# Designing an antibody Fv against a PEGA domain-containing protein from Alcaligenaceae

Target sequence: MAVRVAVRPWGEVLINGRSRGVSPPLREISLAPGRYQVTVRNASAGDHSMTLTVAPDRPAVISHEFK

Starting Fv, numbered sequentially along each chain: VH: QVKLVQSGAEVKKPGASVKVSCKASGYNFANYLIAWVRQAPGQGLEWIGEILPAPGATNYAQKFQGRATMTADTSTSTVYMELSSLRSEDTAVYYCARTEDYYYPMDVWGQGTTVTVSS VL: DIQMTQSPSSLSASVGDRVTITCQASQDIDNELNWYQQKPGKAPKLLIYYADKLQSGVPSRFSGSGSGTDYTFTISSLQPEDIATYYCQQYDSSPYTFGGGTKVEIK

All structures and changes in binding described here are computed predictions, not laboratory measurements.

## Step 1: What does heavy-chain N31Y/L33F do?

Predicted binding is much weaker than for the starting design, the first parent. In the parent's CDR-H1, N31 rests against target P9 and W10 and hydrogen-bonds to W10, while L33 lies against target P24 and P25. The variant cannot be placed reliably on the target, so its contacts are unknown. Two aromatic rings may be too bulky here, though either mutation could be responsible.

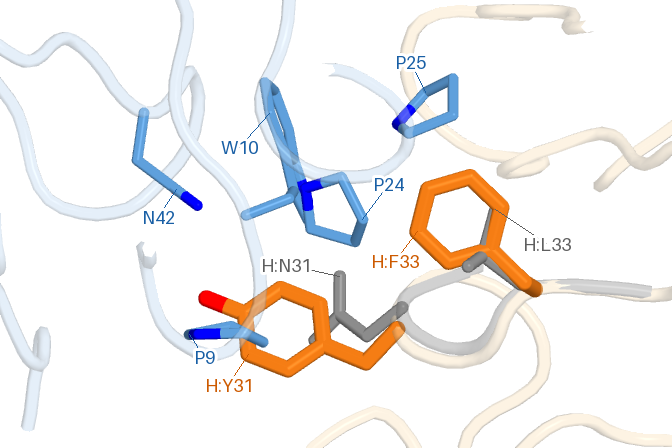
Heavy-chain N31Y/L33F is laid onto the parent's pose near target P9, W10, P24 and P25, with old side chains gray, new ones orange and target residues blue. Each close-up shows one of several predicted models, with close polar atoms joined by dashes; the text goes by what most predictions agree on, which may be fewer bonds.

## Step 2: How does heavy-chain P55F/Y102W/Y104G fare?

It ranks lower, and the parent stays. P55 in CDR-H2 sits against target W10 and V22, while in CDR-H3, Y102 meets target R8 and Y104 meets target R27. The variant's position is uncertain. Aromatic rings lie well against arginine, so glycine at 104 plausibly gives up useful packing, but the mutations cannot be judged separately.

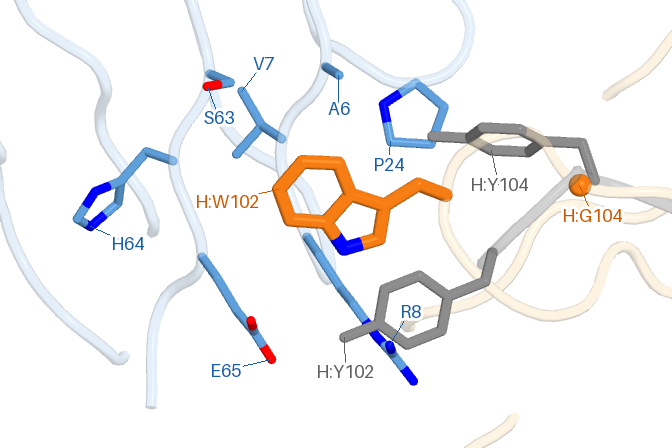
Heavy-chain Y102W and Y104G are shown with target V7, R8, P24, H64 and E65.

## Step 3: Does heavy-chain L33F/E50L change the picture?

Computed binding goes down sharply. Parent residues L33 and E50, the latter in CDR-H2, both lean on target P25, and L33 also reaches P24. Greasier side chains might seem to suit prolines, yet no dependable complex emerges. L33F has now appeared in two large losses, which suggests crowding without proving it.

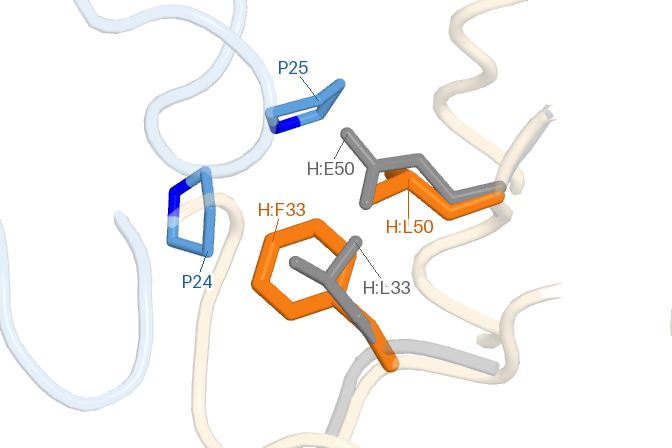
Heavy-chain L33F/E50L is overlaid on the parent's pose beside target P24 and P25.

## Step 4: What follows from heavy-chain A30F/N31V/L52F?

The variant is a far poorer predicted binder and is dropped. All three positions border target W10: A30 grazes it, N31 hydrogen-bonds to it and L52 packs against it. Valine cannot make a side-chain hydrogen bond, and two phenylalanines may overfill the space around the tryptophan. With no trustworthy model of the complex, both explanations are guesses.

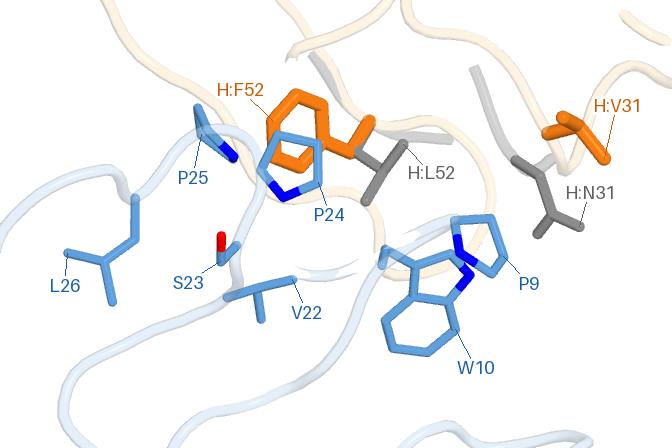
Heavy-chain N31V and L52F are superimposed on the parent's pose near target P9, W10, V22 and P24.

## Step 5: What is the effect of heavy-chain D101S/Y102W?

Computed binding goes up, and this becomes the parent. D101 only brushed target R8 and P9, whereas S101 hydrogen-bonds to the backbone of target V7 and P9 and touches P24. Y102 packed only on target R8, but the broader W102 also covers V7, H64 and E65. A small polar group beside a wide ring appears to suit this edge of the target's strands.

Elsewhere, heavy-chain E100 gains a salt bridge to target R8, and heavy-chain A57 reaches target P25. Heavy-chain N31 and A54 lose their hydrogen bond and packing, respectively, with target W10, and light-chain Y96 loses its hydrogen bond to target R27. Y102W was also in step 2, so its companions evidently matter.

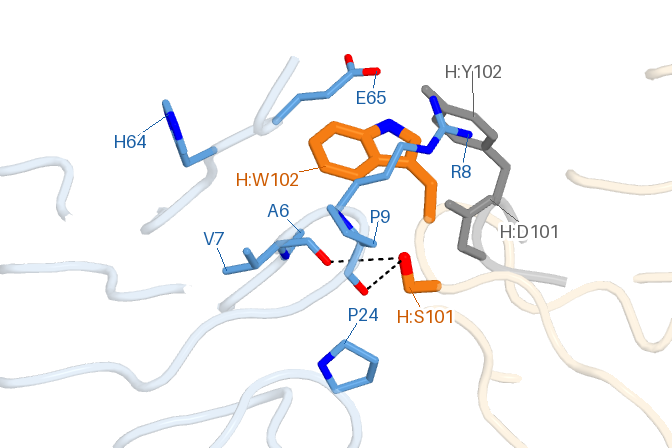
Heavy-chain D101S/Y102W is shown among target V7, R8, P9, P24, H64 and E65.

## Step 6: Where does heavy-chain Y103F/Y104F/P105S lead?

This variant ranks higher, and all three mutations are carried forward. In CDR-H3, F104 keeps the tyrosine's contact with target R27 and adds P24, while light-chain Y96 regains its hydrogen bond to R27. Losing the hydroxyl may let the ring settle closer to the nonpolar proline. F103 skims target R8 as Y103 did, and neither residue at 105 makes lasting contact, so any contribution from those two may come through loop shape.

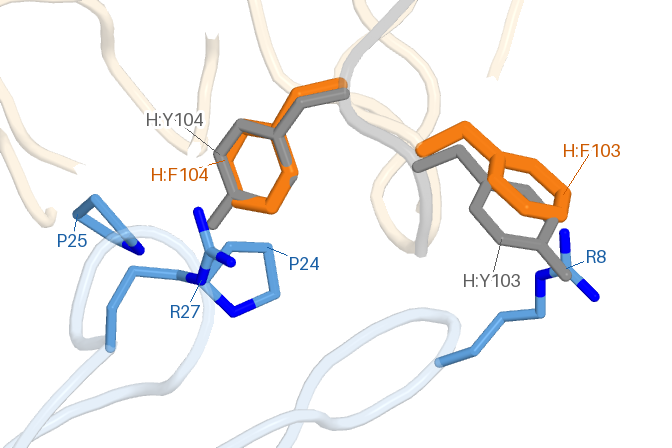
Heavy-chain Y103F and Y104F appear with target R8, P24, P25 and R27.

## Step 7: What about heavy-chain N31I/L33R with light-chain Y91W?

The combination is computed to be strongly unfavorable. In the parent, heavy-chain N31 touches target P9, heavy-chain L33 covers target P24 and P25, and light-chain Y91 in CDR-L3 forms a backbone hydrogen bond with target R27. The variant finds no well-defined placement. Arginine at 33 would put a long, charged side chain against nonpolar rings, which is one possible cause.

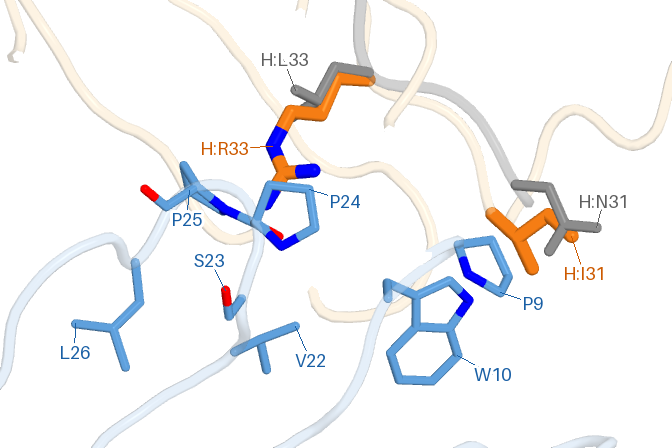
Heavy-chain N31I and L33R are drawn on the parent's pose near target P9, W10, P24 and P25.

## Step 8: How does heavy-chain E100D/F104Y with light-chain Y96V compare?

It ranks far below the parent. The shorter heavy-chain D100 still forms the salt bridge to target R8, but Y104 gives up target P24 and retains only R27. Light-chain V96 cannot replace the tyrosine's hydrogen bond to R27 and makes no lasting contact. Light-chain E32 also loses its salt bridge to R27, and heavy-chain L33 leaves target P25. The loss probably reflects a looser hold around R27 and the neighboring prolines.

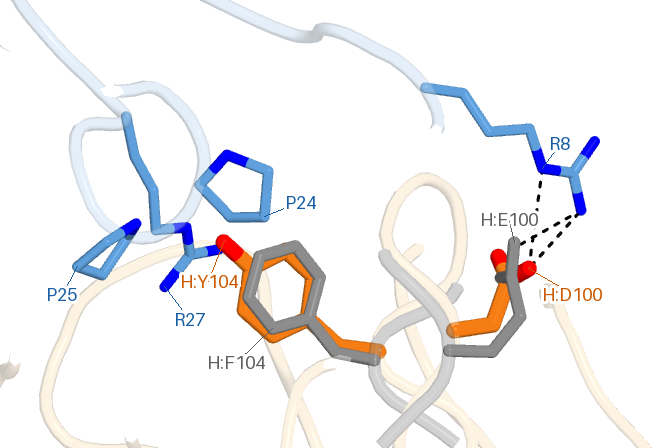
Heavy-chain E100D and F104Y are shown beside target R8, P24, P25 and R27.

## Step 9: What happens with heavy-chain E100G/S101I/W102H?

Predicted binding is far weaker. In the parent, E100 pairs with target R8, S101 hydrogen-bonds to the target P9 backbone, and W102 spans target V7, R8, H64 and E65. The mutations remove the charge, remove the hydroxyl and shrink the ring. No reliable arrangement is found, consistent with this stretch of CDR-H3 acting as an anchor.

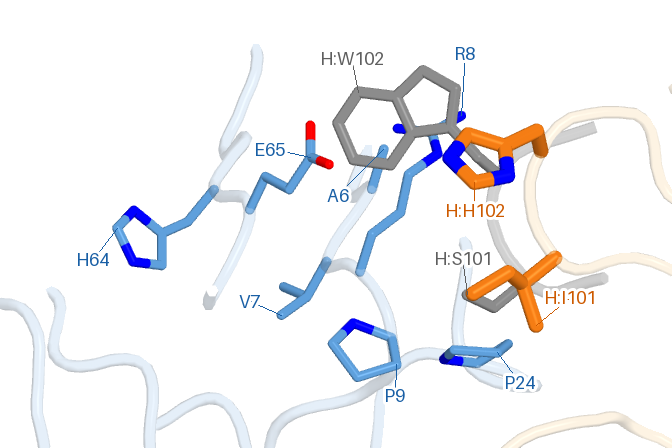
Heavy-chain S101I and W102H appear with target V7, R8, P9, P24, H64 and E65.

## Step 10: What does heavy-chain F103L/F104W bring?

It brings a steep fall in computed binding. W104 adds target P25 to the P24 and R27 contacts of F104, while L103 loses the light touch on target R8. Heavy-chain N31 and A54 regain contact with target W10, and heavy-chain L52 reaches target P24.

However, heavy-chain S101 loses its packing and hydrogen bond with target P9, and heavy-chain A30 loses the backbone hydrogen bond it makes to target W10 in the parent. The larger ring may displace the loop, and the added contacts apparently do not compensate.

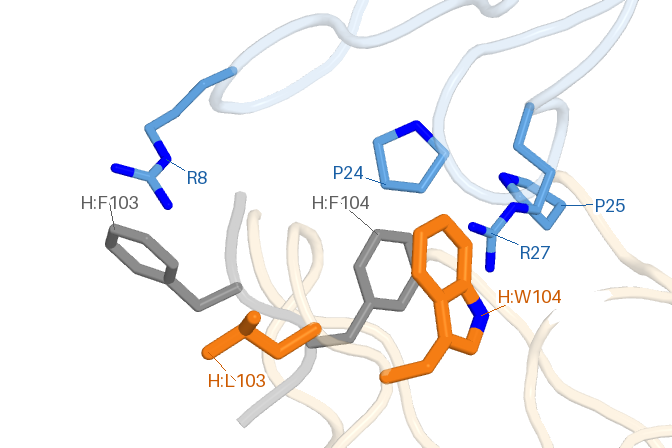
Heavy-chain F103L/F104W is shown near target R8, P24, P25 and R27.

## Step 11: How does heavy-chain L33F/P55S turn out?

The pair ranks much lower, with no clear position on the target. It replaces the leucine against target P24 and P25 and puts a polar serine where P55 meets target W10 and V22. L33F has now accompanied a large loss with three different partners, strengthening the suspicion that a ring fits poorly there.

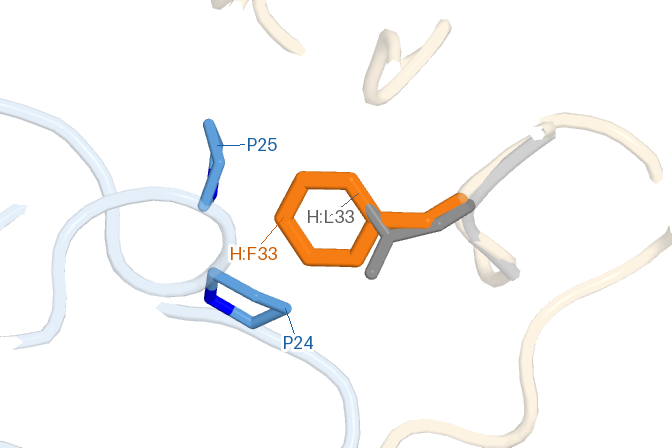
Heavy-chain L33F is placed on the parent's pose next to target P24 and P25.

## Step 12: What comes of heavy-chain L52E/N59K with light-chain Y96N?

This is a much poorer predicted binder, and its placement is unresolved. In the parent's CDR-H2, L52 contacts target W10 and N59 contacts target P25, so both mutations bring charge to largely nonpolar surfaces. Light-chain N96 may also be too short to reach target R27 as the tyrosine does. Any of these could contribute.

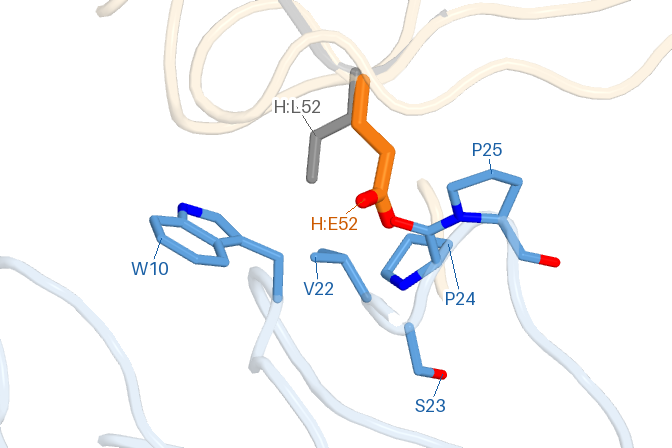
Heavy-chain L52E is overlaid on the parent's pose near target W10, V22, P24 and P25.

## Step 13: What results from heavy-chain L33K/E100I with light-chain D92S?

Computed binding drops a long way. The mutations remove the acids that pair with two target arginines: heavy-chain E100 with R8 and light-chain D92 with R4. Lysine also replaces the leucine on target P24 and P25. The modelled complex is too uncertain to show which change matters most.

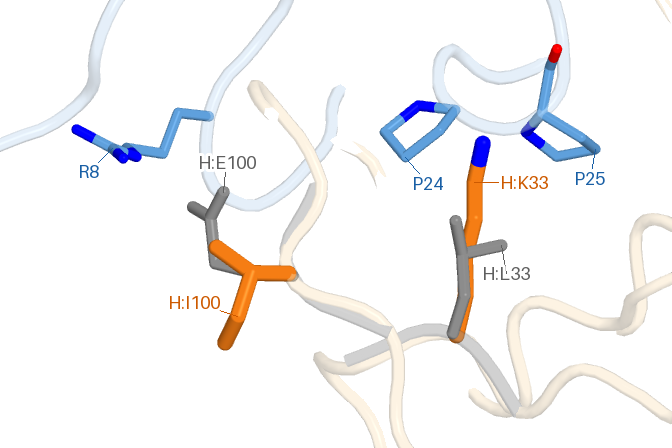
Heavy-chain L33K and E100I are set on the parent's pose beside target R8, P24 and P25.

## Step 14: How does heavy-chain E100D/S101N/W102K perform?

It is computed to be very unfavorable, so the step 6 design remains the parent. D100 loses the salt bridge to target R8, N101 merely grazes target P9, and K102 only brushes R8 where tryptophan covered a broad patch. At target W10, heavy-chain N31 and A54 regain contact while heavy-chain A30 loses its hydrogen bond. D100 kept its salt bridge in step 8, so the changed neighbors are the likelier cause here, perhaps because lysine repels R8.

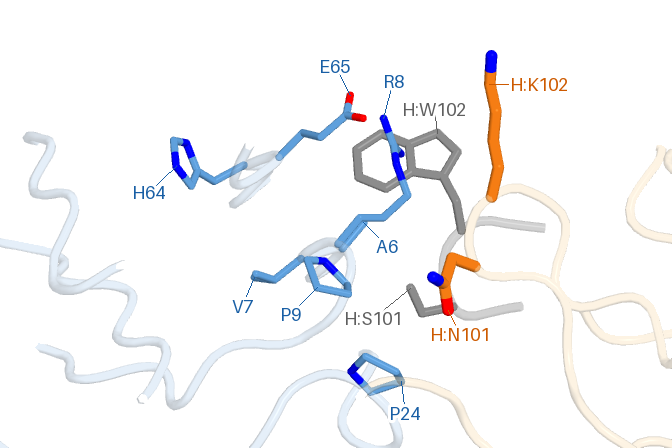
Heavy-chain S101N and W102K are shown with target V7, R8, P9, P24, H64 and E65.

## Step 15: What does heavy-chain A30L/P55A with light-chain D92H do?

Predicted binding is stronger, and the mutations are kept. Heavy-chain L30 preserves the backbone hydrogen bond to target W10. Heavy-chain A55 stays on target V22 but leaves W10, which neighboring A54 now touches. Light-chain H92 keeps the backbone hydrogen bond to target R4 while giving up the salt bridge. These contacts do not readily explain the gain, and no single mutation can be credited.

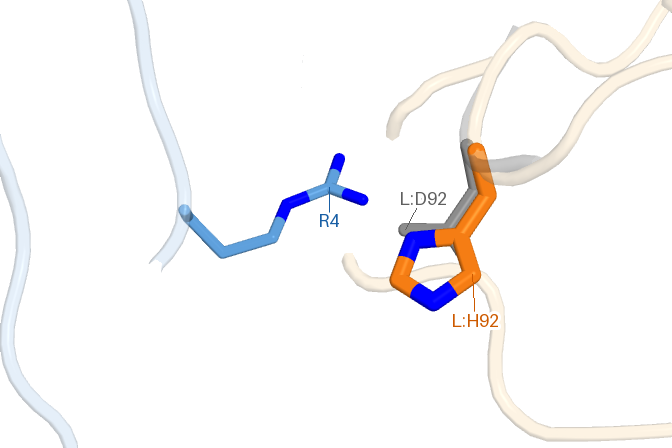
Light-chain D92H is shown beside target R4.

## What does this target want from a binder?

The step 15 design is the best overall and ranks far above the start, with a confidently predicted interface. It carries heavy-chain A30L/P55A/D101S/Y102W/Y103F/Y104F/P105S and light-chain D92H.

Final sequence: VH: QVKLVQSGAEVKKPGASVKVSCKASGYNFLNYLIAWVRQAPGQGLEWIGEILPAAGATNYAQKFQGRATMTADTSTSTVYMELSSLRSEDTAVYYCARTESWFFSMDVWGQGTTVTVSS VL: DIQMTQSPSSLSASVGDRVTITCQASQDIDNELNWYQQKPGKAPKLLIYYADKLQSGVPSRFSGSGSGTDYTFTISSLQPEDIATYYCQQYHSSPYTFGGGTKVEIK

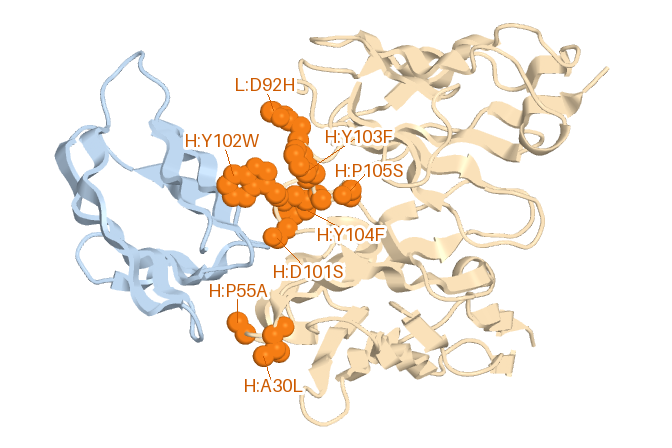
The whole final complex is shown with the target pale blue, the binder pale orange and side chains that differ from the start as orange spheres.

Because mutations always came in groups, these preferences are inferences. In heavy-chain CDR-H3, the predictions favor glutamate at 100 for target R8, serine at 101 for the target P9 backbone, tryptophan at 102 across target V7, R8, H64 and E65, and phenylalanine at 104 against target P24 and R27.

In the light chain, they favor keeping E32 paired with target R4 and R27, Y96 hydrogen-bonded to R27, and the backbone hydrogen bonds at 91 and 92. An acid at 92 appears dispensable.

Against target W10, V22, P24 and P25, the predictions favor modest nonpolar side chains: heavy-chain leucines at 33 and 52 and alanines at 54, 55 and 57. They argue against aromatic or charged replacements at 33 and 52, against shortening light-chain Y96, and against adding bulk at the cost of the CDR-H3 hold on target R8 and P9.